The target is a dATP/dGTP diphosphohydrolase MazZ domain-containing protein from Spirochaetota.

Target sequence: MSSTDWREKKREEVFESTLRGLQNRRRIDPSFTLEDLQSALNHLYILDGNDWLGRGELGDIVSAATIAAYEHFQNEWEKSLADFEDEAPKTCSKGEA

Starting nanobody (both chains are numbered sequentially as shown): ELQLVESGGGLVQAGGSLTVSCAASGSSLSSYVVGWSRQAPGKERELVAEINLLGPTVYADTVKGRFTISRDNAKNTLYLQMNSLKPEDTAMYYCAAQMVDVGTGKSIDYWGQGTQVTVSG

Structure prediction before any mutation:
């Protein structure tokens, strides 16, 4: 079964749903810190590779997509805190953070 | 030390609604990845819905749009609201929680005893 089938659709769905959840949490909970996010992400790395709730192959996809969303959210949060002197789009060539 | 007790299962007609609950004791659910799994006769257990650390939720494709997972941290209780129920939703529904064991660096899973949901067509 190809990874461009249901697996990729599920990965995208989980990524988007997870990212929205984190964004919502950030908006409504002023006590939520970047340190909390980093701690949760560290736990997720440990939990990754463990099959819980009987997820099987679905569990692998969900875990990977969830971690990717947390990493993306962390990166965006760190960018929003960073005050780069040269914020103009001249650095949009590739792979900047 | 974490204990999970499900309730609220029963017989319901297709198209109906039902809420199952999971009361937790011994520890706060807010520190866990929590969720619901189900196992129907002749099938493997499958994830239904989960709330991950910090709040994000995930649903199985078969229940998305019909089921809603939620957690009330003050009551230390996890819920699953099931709407537009189908005979295919008939299963034993289990509450579960997962955390990292500090001493071993490995996951620990906690499971309830399950609550039966039966949907008649």
């Amino acid at each position: 079964m190809s990874s461009t089938d249901w697996r990729e659709k599920k990965r995208e769905e989980v990524f988007e749903s997870t990212l929205r959840g984190l964004q919502n949490r950030r908006r409504i909970d002023p006590s939520f810190t970047l340190e909390d996010l980093q701690s949760a992400l560290n736990h997720l790395y440990i939990l990754d590779g463990n099959d819980w709730l009987g997820r099987g192959e679905l569990g692998d996809i969900v875990s990977a997509a969830t971690i990717a969303a947390y990493e993306h959210f962390q990166n965006e949060w760190e960018k929003s805190l960073a005050d780069f002197e040269d914020e103009a789009p001249k650095t949009c060539s590739k792979g900047e953070a | 030390e974490l204990q999970l007790v499900e309730s609220g299962g029963g017989l319901v007609q297709a198209g109906g609604s039902l809420t199952v609950s999971c009361a937790a004791s011994g520890s706060s659910l807010s520190s866990y990845v929590v969720g619901w799994s189900r196992q129907a006769p002749g099938k493997e257990r499958e994830l239904v819905a989960e709330i991950n650390l910090l709040g994000p939720t995930v649903y199985a494709d078969t229940v998305k749009g019909r089921f809603t997972i939620s957690r009330d941290n003050a009551k230390n209780t996890l819920y699953l609201q099931m709407n537009s129920l189908k005979p295919e939703d008939t299963a034993m529904y289990y509450c579960a929680a997962q955390m990292v064991d500090v001493g071993t660096g490995k996951s620990i899973d906690y499971w309830g005893q399950g609550t039966q949901v039966t949907v008649s067509g």

All structures and binding effects described here are predicted by computation, and none has been measured in a lab.

## Trial 1: Pro56His

What happens when Pro56His puts a histidine into the binder's CDR2 loop?

Result: A large predicted loss. In the starting design, Pro56 nestles against the target's Thr18, Gly21 and Leu22, while the histidine variant has no reliably modelled binding position. Glycine has no side chain, so it probably leaves a shallow hollow on this helix that suits proline's compact ring better than a larger, polar one.

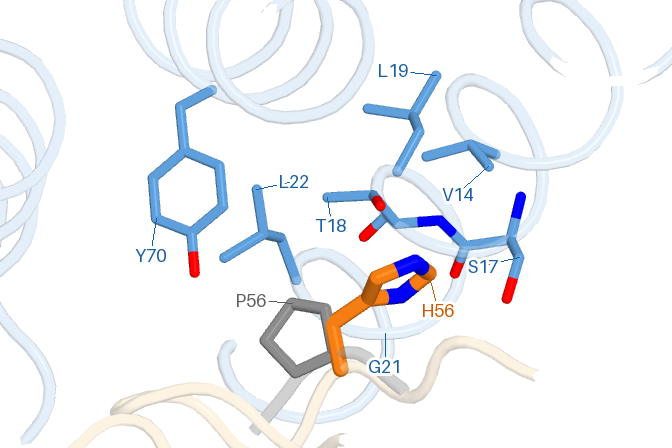
Pro56His laid onto the earlier design's pose near target Thr18, Gly21 and Leu22, with the old side chain gray, the new one orange and target residues blue. Here and below, any dashes link polar atoms that lie close in one sampled model; the text follows the consensus of the predictions, so the two can differ.

## Trial 2: Val33Leu

Does lengthening a CDR1 side chain with Val33Leu make a difference?

Result: Predicted binding is essentially unchanged. Val33 rests on the target's Trp52, and leucine also reaches target Leu47. Elsewhere, CDR2 rearranges its hydrogen bonds to target Tyr70, and the binder's Glu50 loses its salt bridge with target Arg55. These shifts may cancel out, and valine stays.

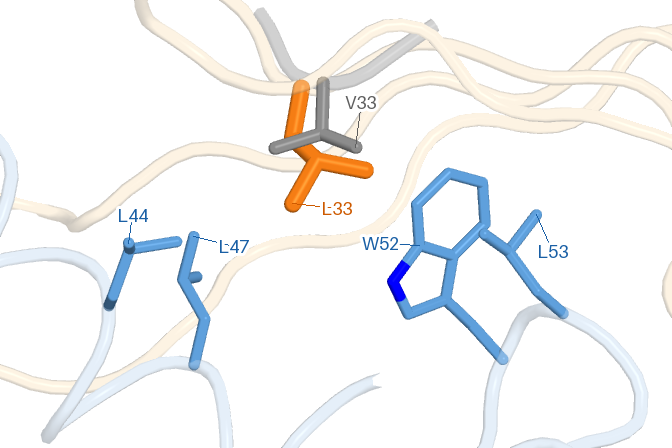
Val33Leu beside target Leu44, Leu47, Trp52 and Leu53.

## Trial 3: Pro56Asn

How does Pro56Asn, which brings a smaller side chain than histidine, fare in CDR2?

Result: The swap brings a large predicted loss. The proline's fit against target Thr18, Gly21 and Leu22 gives way to a complex too uncertain to interpret. A polar amide is probably a poor substitute for a nonpolar ring that also restrains the backbone.

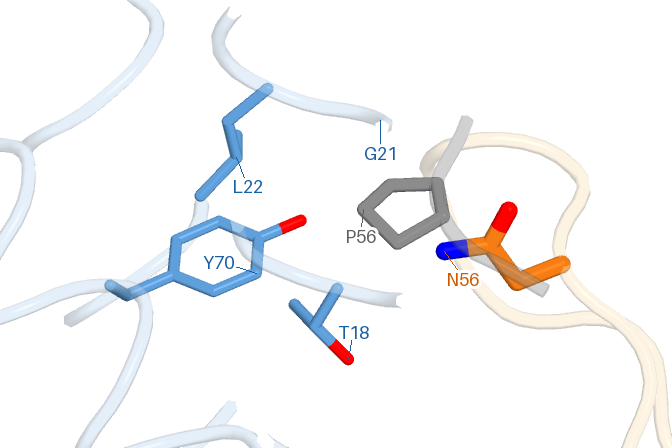
Pro56Asn with target Thr18, Gly21, Leu22 and Tyr70.

## Trial 4: Val34Asn

What does Val34Asn, a change from nonpolar to polar in CDR1, do to the design?

Result: A large predicted loss follows. Val34 only grazes the target's Trp52, yet the variant cannot be placed on the target with confidence. So slight a contact does not explain the outcome. Valine may instead support the nanobody's own fold.

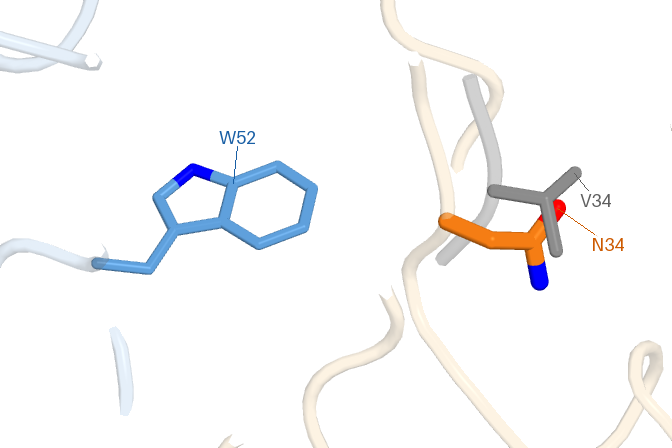
Val34Asn near target Trp52.

## Trial 5: Met99Gly

What if Met99Gly removes a long side chain from CDR3?

Result: This is a large predicted gain, and the variant becomes the best design so far. Methionine and glycine both make only marginal contact with the target's Leu47, but the binder's Ser107 now settles against that leucine. The benefit may be indirect, with less bulk or a more flexible backbone letting the loop sit better.

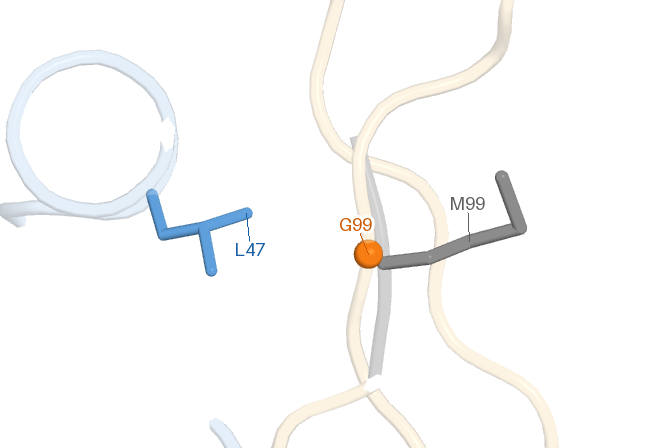
Met99Gly near target Leu47.

## Trial 6: Ser107Ala

With Gly99 carried forward, what comes of removing a CDR3 hydroxyl through Ser107Ala?

Result: There is no clear predicted change. Ser107 lies against target Leu47 and hydrogen-bonds to Asn50, whereas alanine just brushes those two and Ile46. The hydrogen bond seems to add little, perhaps because water can satisfy the same groups. The best design so far keeps serine.

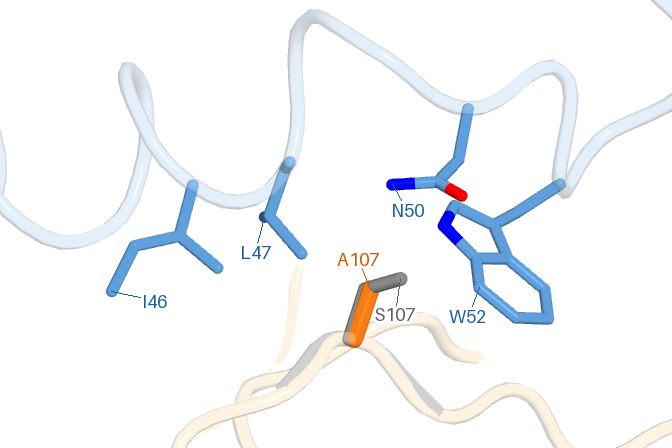
Ser107Ala among target Ile46, Leu47, Asn50 and Trp52.

## Trial 7: Pro56Asn with Gly99

How does Pro56Asn behave in a design that carries Gly99?

Result: Again, a large predicted loss. Here proline touches target Tyr70 as well as Thr18, Gly21 and Leu22, and asparagine leaves no dependable model of the complex. The change in CDR3 evidently does not make up for losing this CDR2 residue.

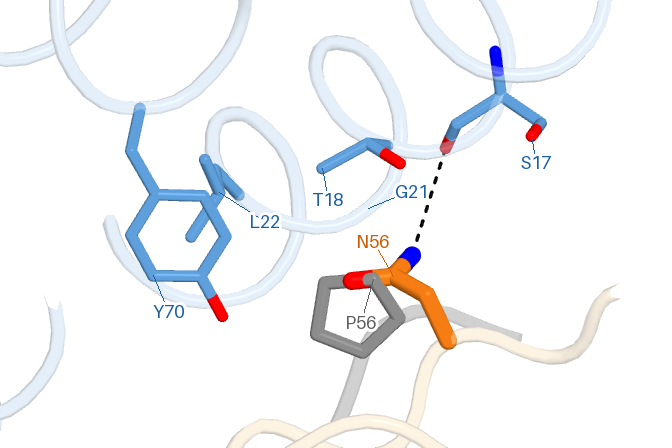
Pro56Asn beside target Ser17, Thr18, Gly21, Leu22 and Tyr70.

## Trial 8: Asn52Arg

What is the effect of Asn52Arg, which adds a long, positively charged side chain to CDR2?

Result: The predicted loss is large. The binder's Asn52 sits at the edge of contact with target Leu44, Thr66 and Tyr70, and the arginine variant finds no convincing placement. Crowding is a plausible cause, and the target's nearby Arg55 might also repel the new charge.

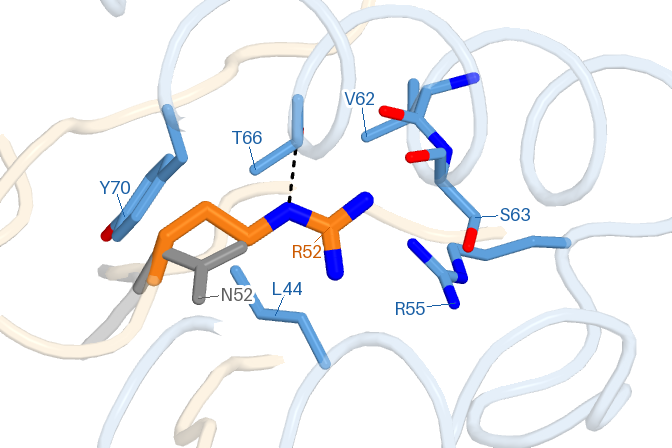
Asn52Arg with target Leu44, Arg55, Thr66 and Tyr70.

## Trial 9: Asn52Trp

And what about Asn52Trp, which is bulky but uncharged?

Result: A predicted loss. Tryptophan presses against target Leu44, Val62, Ser63 and Thr66, making much more contact than asparagine. However, the binder's Leu54 trades its backbone hydrogen bond with target Arg25 for one with Tyr70, and binder Pro56 loses touch with target Gly21. The big ring appears to make its contacts at its neighbours' expense.

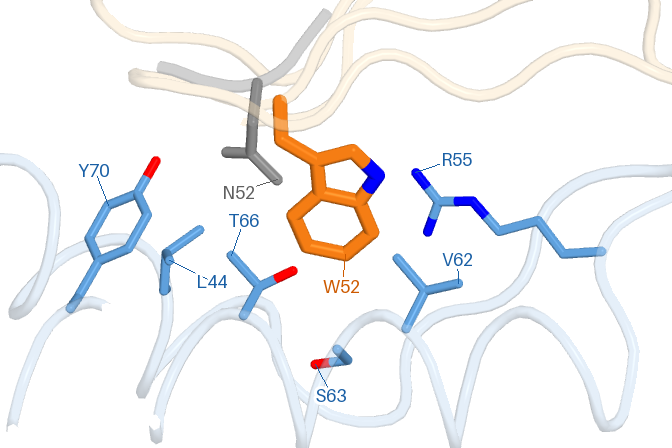
Asn52Trp among target Leu44, Val62, Ser63 and Thr66.

## Trial 10: Gly105Pro

How does CDR3 respond to the stiffer backbone of Gly105Pro?

Result: It produces a predicted loss. Glycine skims target Ile46, and proline adds only a faint touch on Asn50. Although binder Val33 gains contact with target Leu47, the binder's Pro56 and Trp111 lose their contacts with target Gly21 and Leu53, respectively. Restricting the loop may shift how the whole nanobody sits.

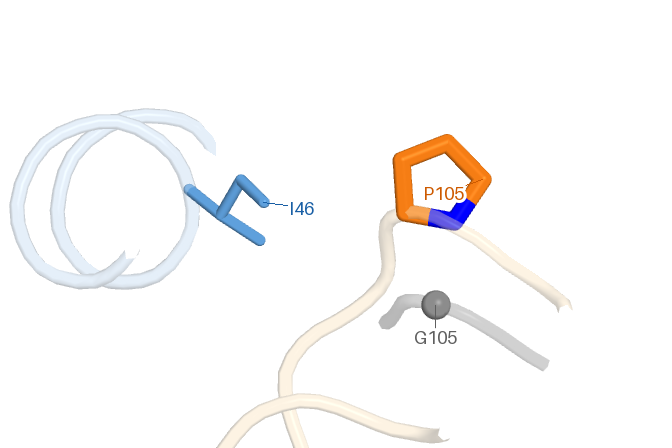
Gly105Pro near target Ile46.

## Trial 11: Leu54Lys

What happens when Leu54Lys puts a charge on a nonpolar CDR2 position?

Result: The design takes a large predicted loss. Leu54 fits among the target's Leu22, Phe32, Leu37 and Ala40, while its backbone hydrogen-bonds to Arg25. With lysine, the binding arrangement is uncertain. Moving a charged amine out of water and into this oily pocket is likely to be costly.

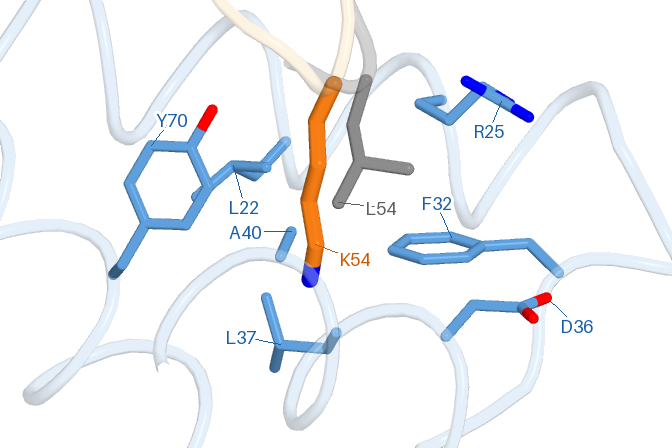
Leu54Lys laid onto the earlier design's pose, with target Leu22, Arg25, Phe32, Leu37 and Ala40.

## Trial 12: Leu54Ile

Does Leu54Ile, which keeps the size and oiliness but moves the branch point, change anything?

Result: Yes, it causes a large predicted loss. Isoleucine still touches target Leu22 and Phe32, but leans on Arg25 and Tyr70 in place of Leu37 and Ala40. The backbone hydrogen bond to Arg25 disappears, as does binder Pro56's contact with target Gly21. The pocket seems to select for shape as well as hydrophobicity.

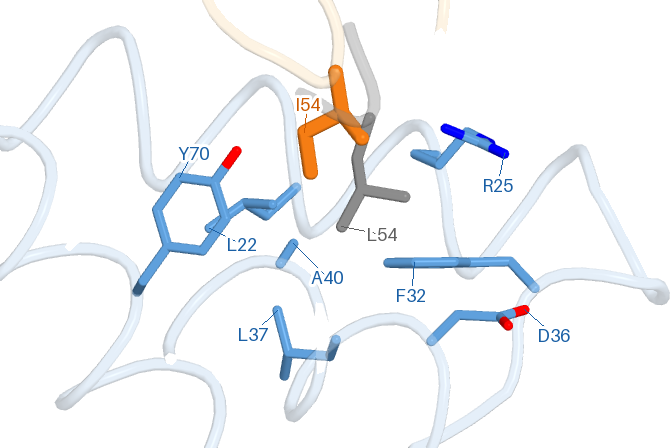
Leu54Ile among target Leu22, Arg25, Phe32, Leu37, Ala40 and Tyr70.

## Trial 13: Val100Leu

What does the extra carbon of Val100Leu do in CDR3?

Result: The outcome is a predicted loss. Both side chains lie against the target's His43 and Ile46, so the contacts offer no clear explanation. The shorter valine may simply fit this helix surface more comfortably.

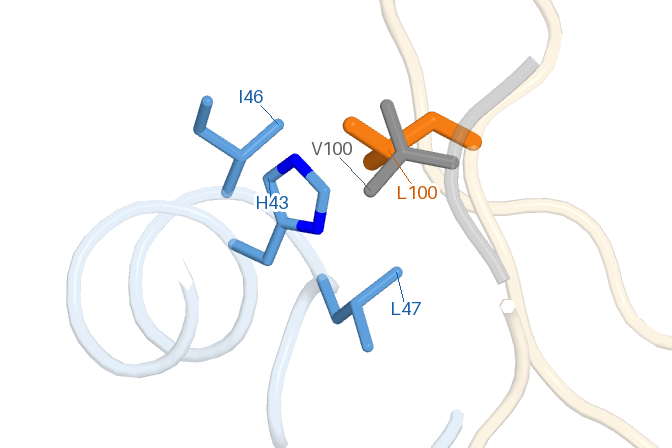
Val100Leu beside target His43, Ile46 and Leu47.

## Trial 14: Asn52Ser

How does a smaller polar residue fare in CDR2 with Asn52Ser?

Result: A predicted gain, and Ser52 joins Gly99 in the best design so far. Where asparagine hardly reaches target Tyr70, serine touches it and forms a hydrogen bond. Binder Val33 also picks up target Leu47, and framework Arg45 meets target Leu53 and Gly54, although the binder's Leu53 and Thr57 lose backbone hydrogen bonds to target Tyr70 and Ser17. Together with the arginine and tryptophan trials, this suggests that a small side chain lets the loop sit best.

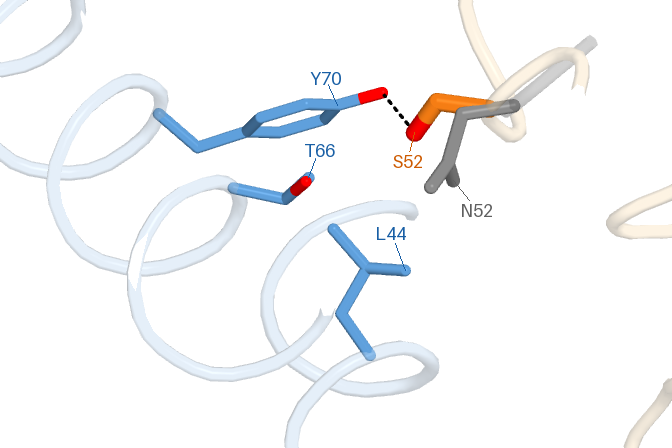
Asn52Ser with target Leu44, Thr66 and Tyr70.

## Trial 15: Asp109Tyr

What if Asp109Tyr exchanges a negative charge in CDR3 for an aromatic ring?

Result: This swap gives a predicted loss. Aspartate and tyrosine both rest against the target's Trp52, and the ring finds no new partner. The contacts do not reveal why aspartate is preferred.

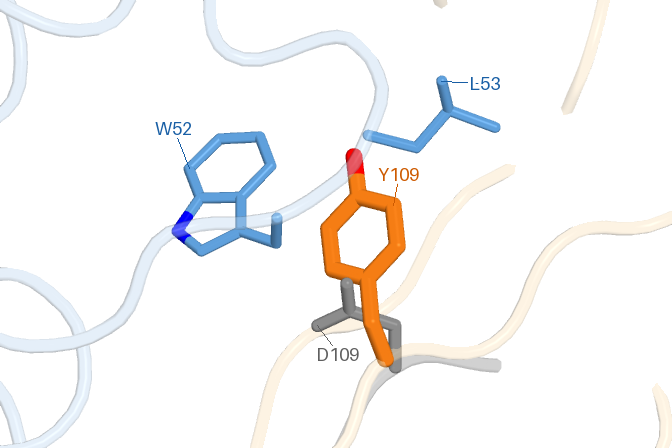
Asp109Tyr near target Trp52 and Leu53.

## Trial 16: Pro56Ser

How does a small side chain do at position 56, through Pro56Ser?

Result: A large predicted loss. Serine keeps proline's contact with target Thr18 but gives up Gly21 and Leu22. The binder's Arg45 and Ser52 also lose their packing against target Leu53 and Tyr70, respectively. Since histidine, asparagine and serine all fare badly, proline's nonpolar surface and rigidity probably matter more than size alone.

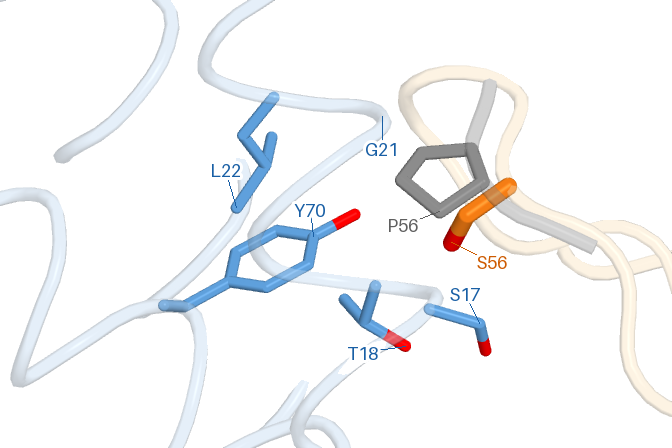
Pro56Ser beside target Thr18, Gly21, Leu22 and Tyr70.

## Trial 17: Ser107Ala with Ser52

What does Ser107Ala do now that both Ser52 and Gly99 are in place?

Result: This time it yields a predicted gain, and Ala107 is carried forward. Alanine gives up serine's hydrogen bond to target Asn50 and its contact with target Leu47, but stays snug against Asn50. Meanwhile, the binder's own Leu47 gains contact with target Trp52 as binder Asp109 loses it. Only Asn52Ser separates this trial from trial 6, so that swap may reposition the binder enough to favor alanine.

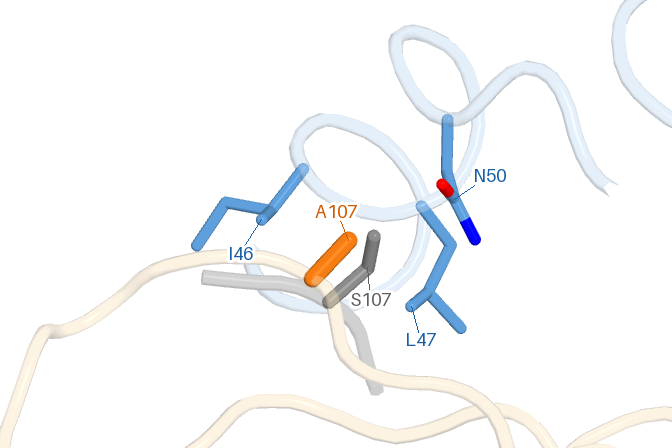
Ser107Ala with target Ile46, Leu47 and Asn50.

## Trial 18: Leu54Arg

How does the design respond to the long, charged side chain of Leu54Arg in CDR2?

Result: It shows a large predicted loss. Leucine here contacts target Leu22, Phe32, Leu37, Ala40 and Tyr70, with backbone hydrogen bonds to Arg25 and Tyr70. No trustworthy complex emerges for arginine. As with lysine, the charge probably clashes with the pocket's nonpolar lining.

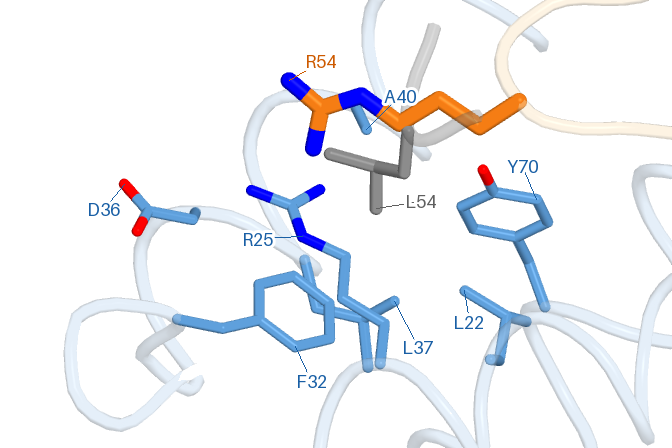
Leu54Arg among target Leu22, Arg25, Phe32, Leu37, Ala40 and Tyr70.

## The best design overall

The best design combines Asn52Ser/Met99Gly/Ser107Ala. It shows a large predicted gain over the start, and its interface is modelled with confidence.

Final sequence: ELQLVESGGGLVQAGGSLTVSCAASGSSLSSYVVGWSRQAPGKERELVAEISLLGPTVYADTVKGRFTISRDNAKNTLYLQMNSLKPEDTAMYYCAAQGVDVGTGKAIDYWGQGTQVTVSG

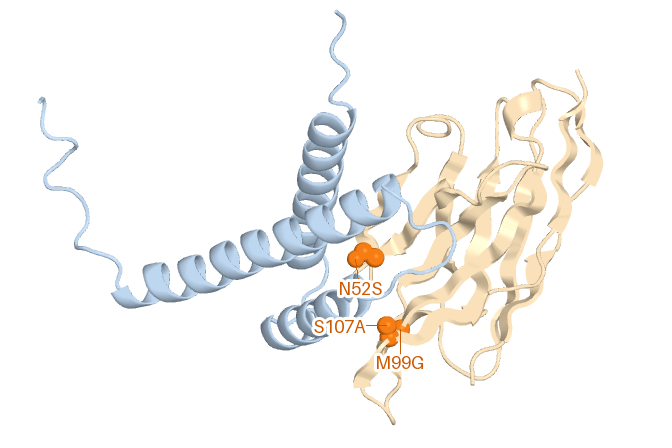
The whole final complex, with the target pale blue, the binder pale orange and the side chains that differ from the start as orange spheres.

## What this target wants from a binder

The predictions favor a closely fitted CDR2. Leu54 fills the target's pocket of Leu22, Phe32, Leu37 and Ala40, and Pro56 covers the target helix around Gly21. Every replacement tried at either position brings a large predicted loss. Binder position 52 does best with a small serine that hydrogen-bonds to target Tyr70.

In CDR3, the predictions lean toward compact residues: glycine at 99, valine at 100 against target His43 and Ile46, and, once Ser52 is present, alanine at 107 against target Asn50. The modelled interface also has binder Gln98 and Trp111 on target Trp52, and salt bridges from binder Asp61 and Lys64 to target Lys10 and Glu13, though no trial tests these positions.

The swaps to avoid, according to the predictions, are charge or altered branching at 54, polar replacements for Pro56, bulk at 52, proline at 105, tyrosine at 109 and asparagine in place of Val34. Extra contacts alone are a poor guide, since all three swaps that give a predicted gain make a side chain smaller.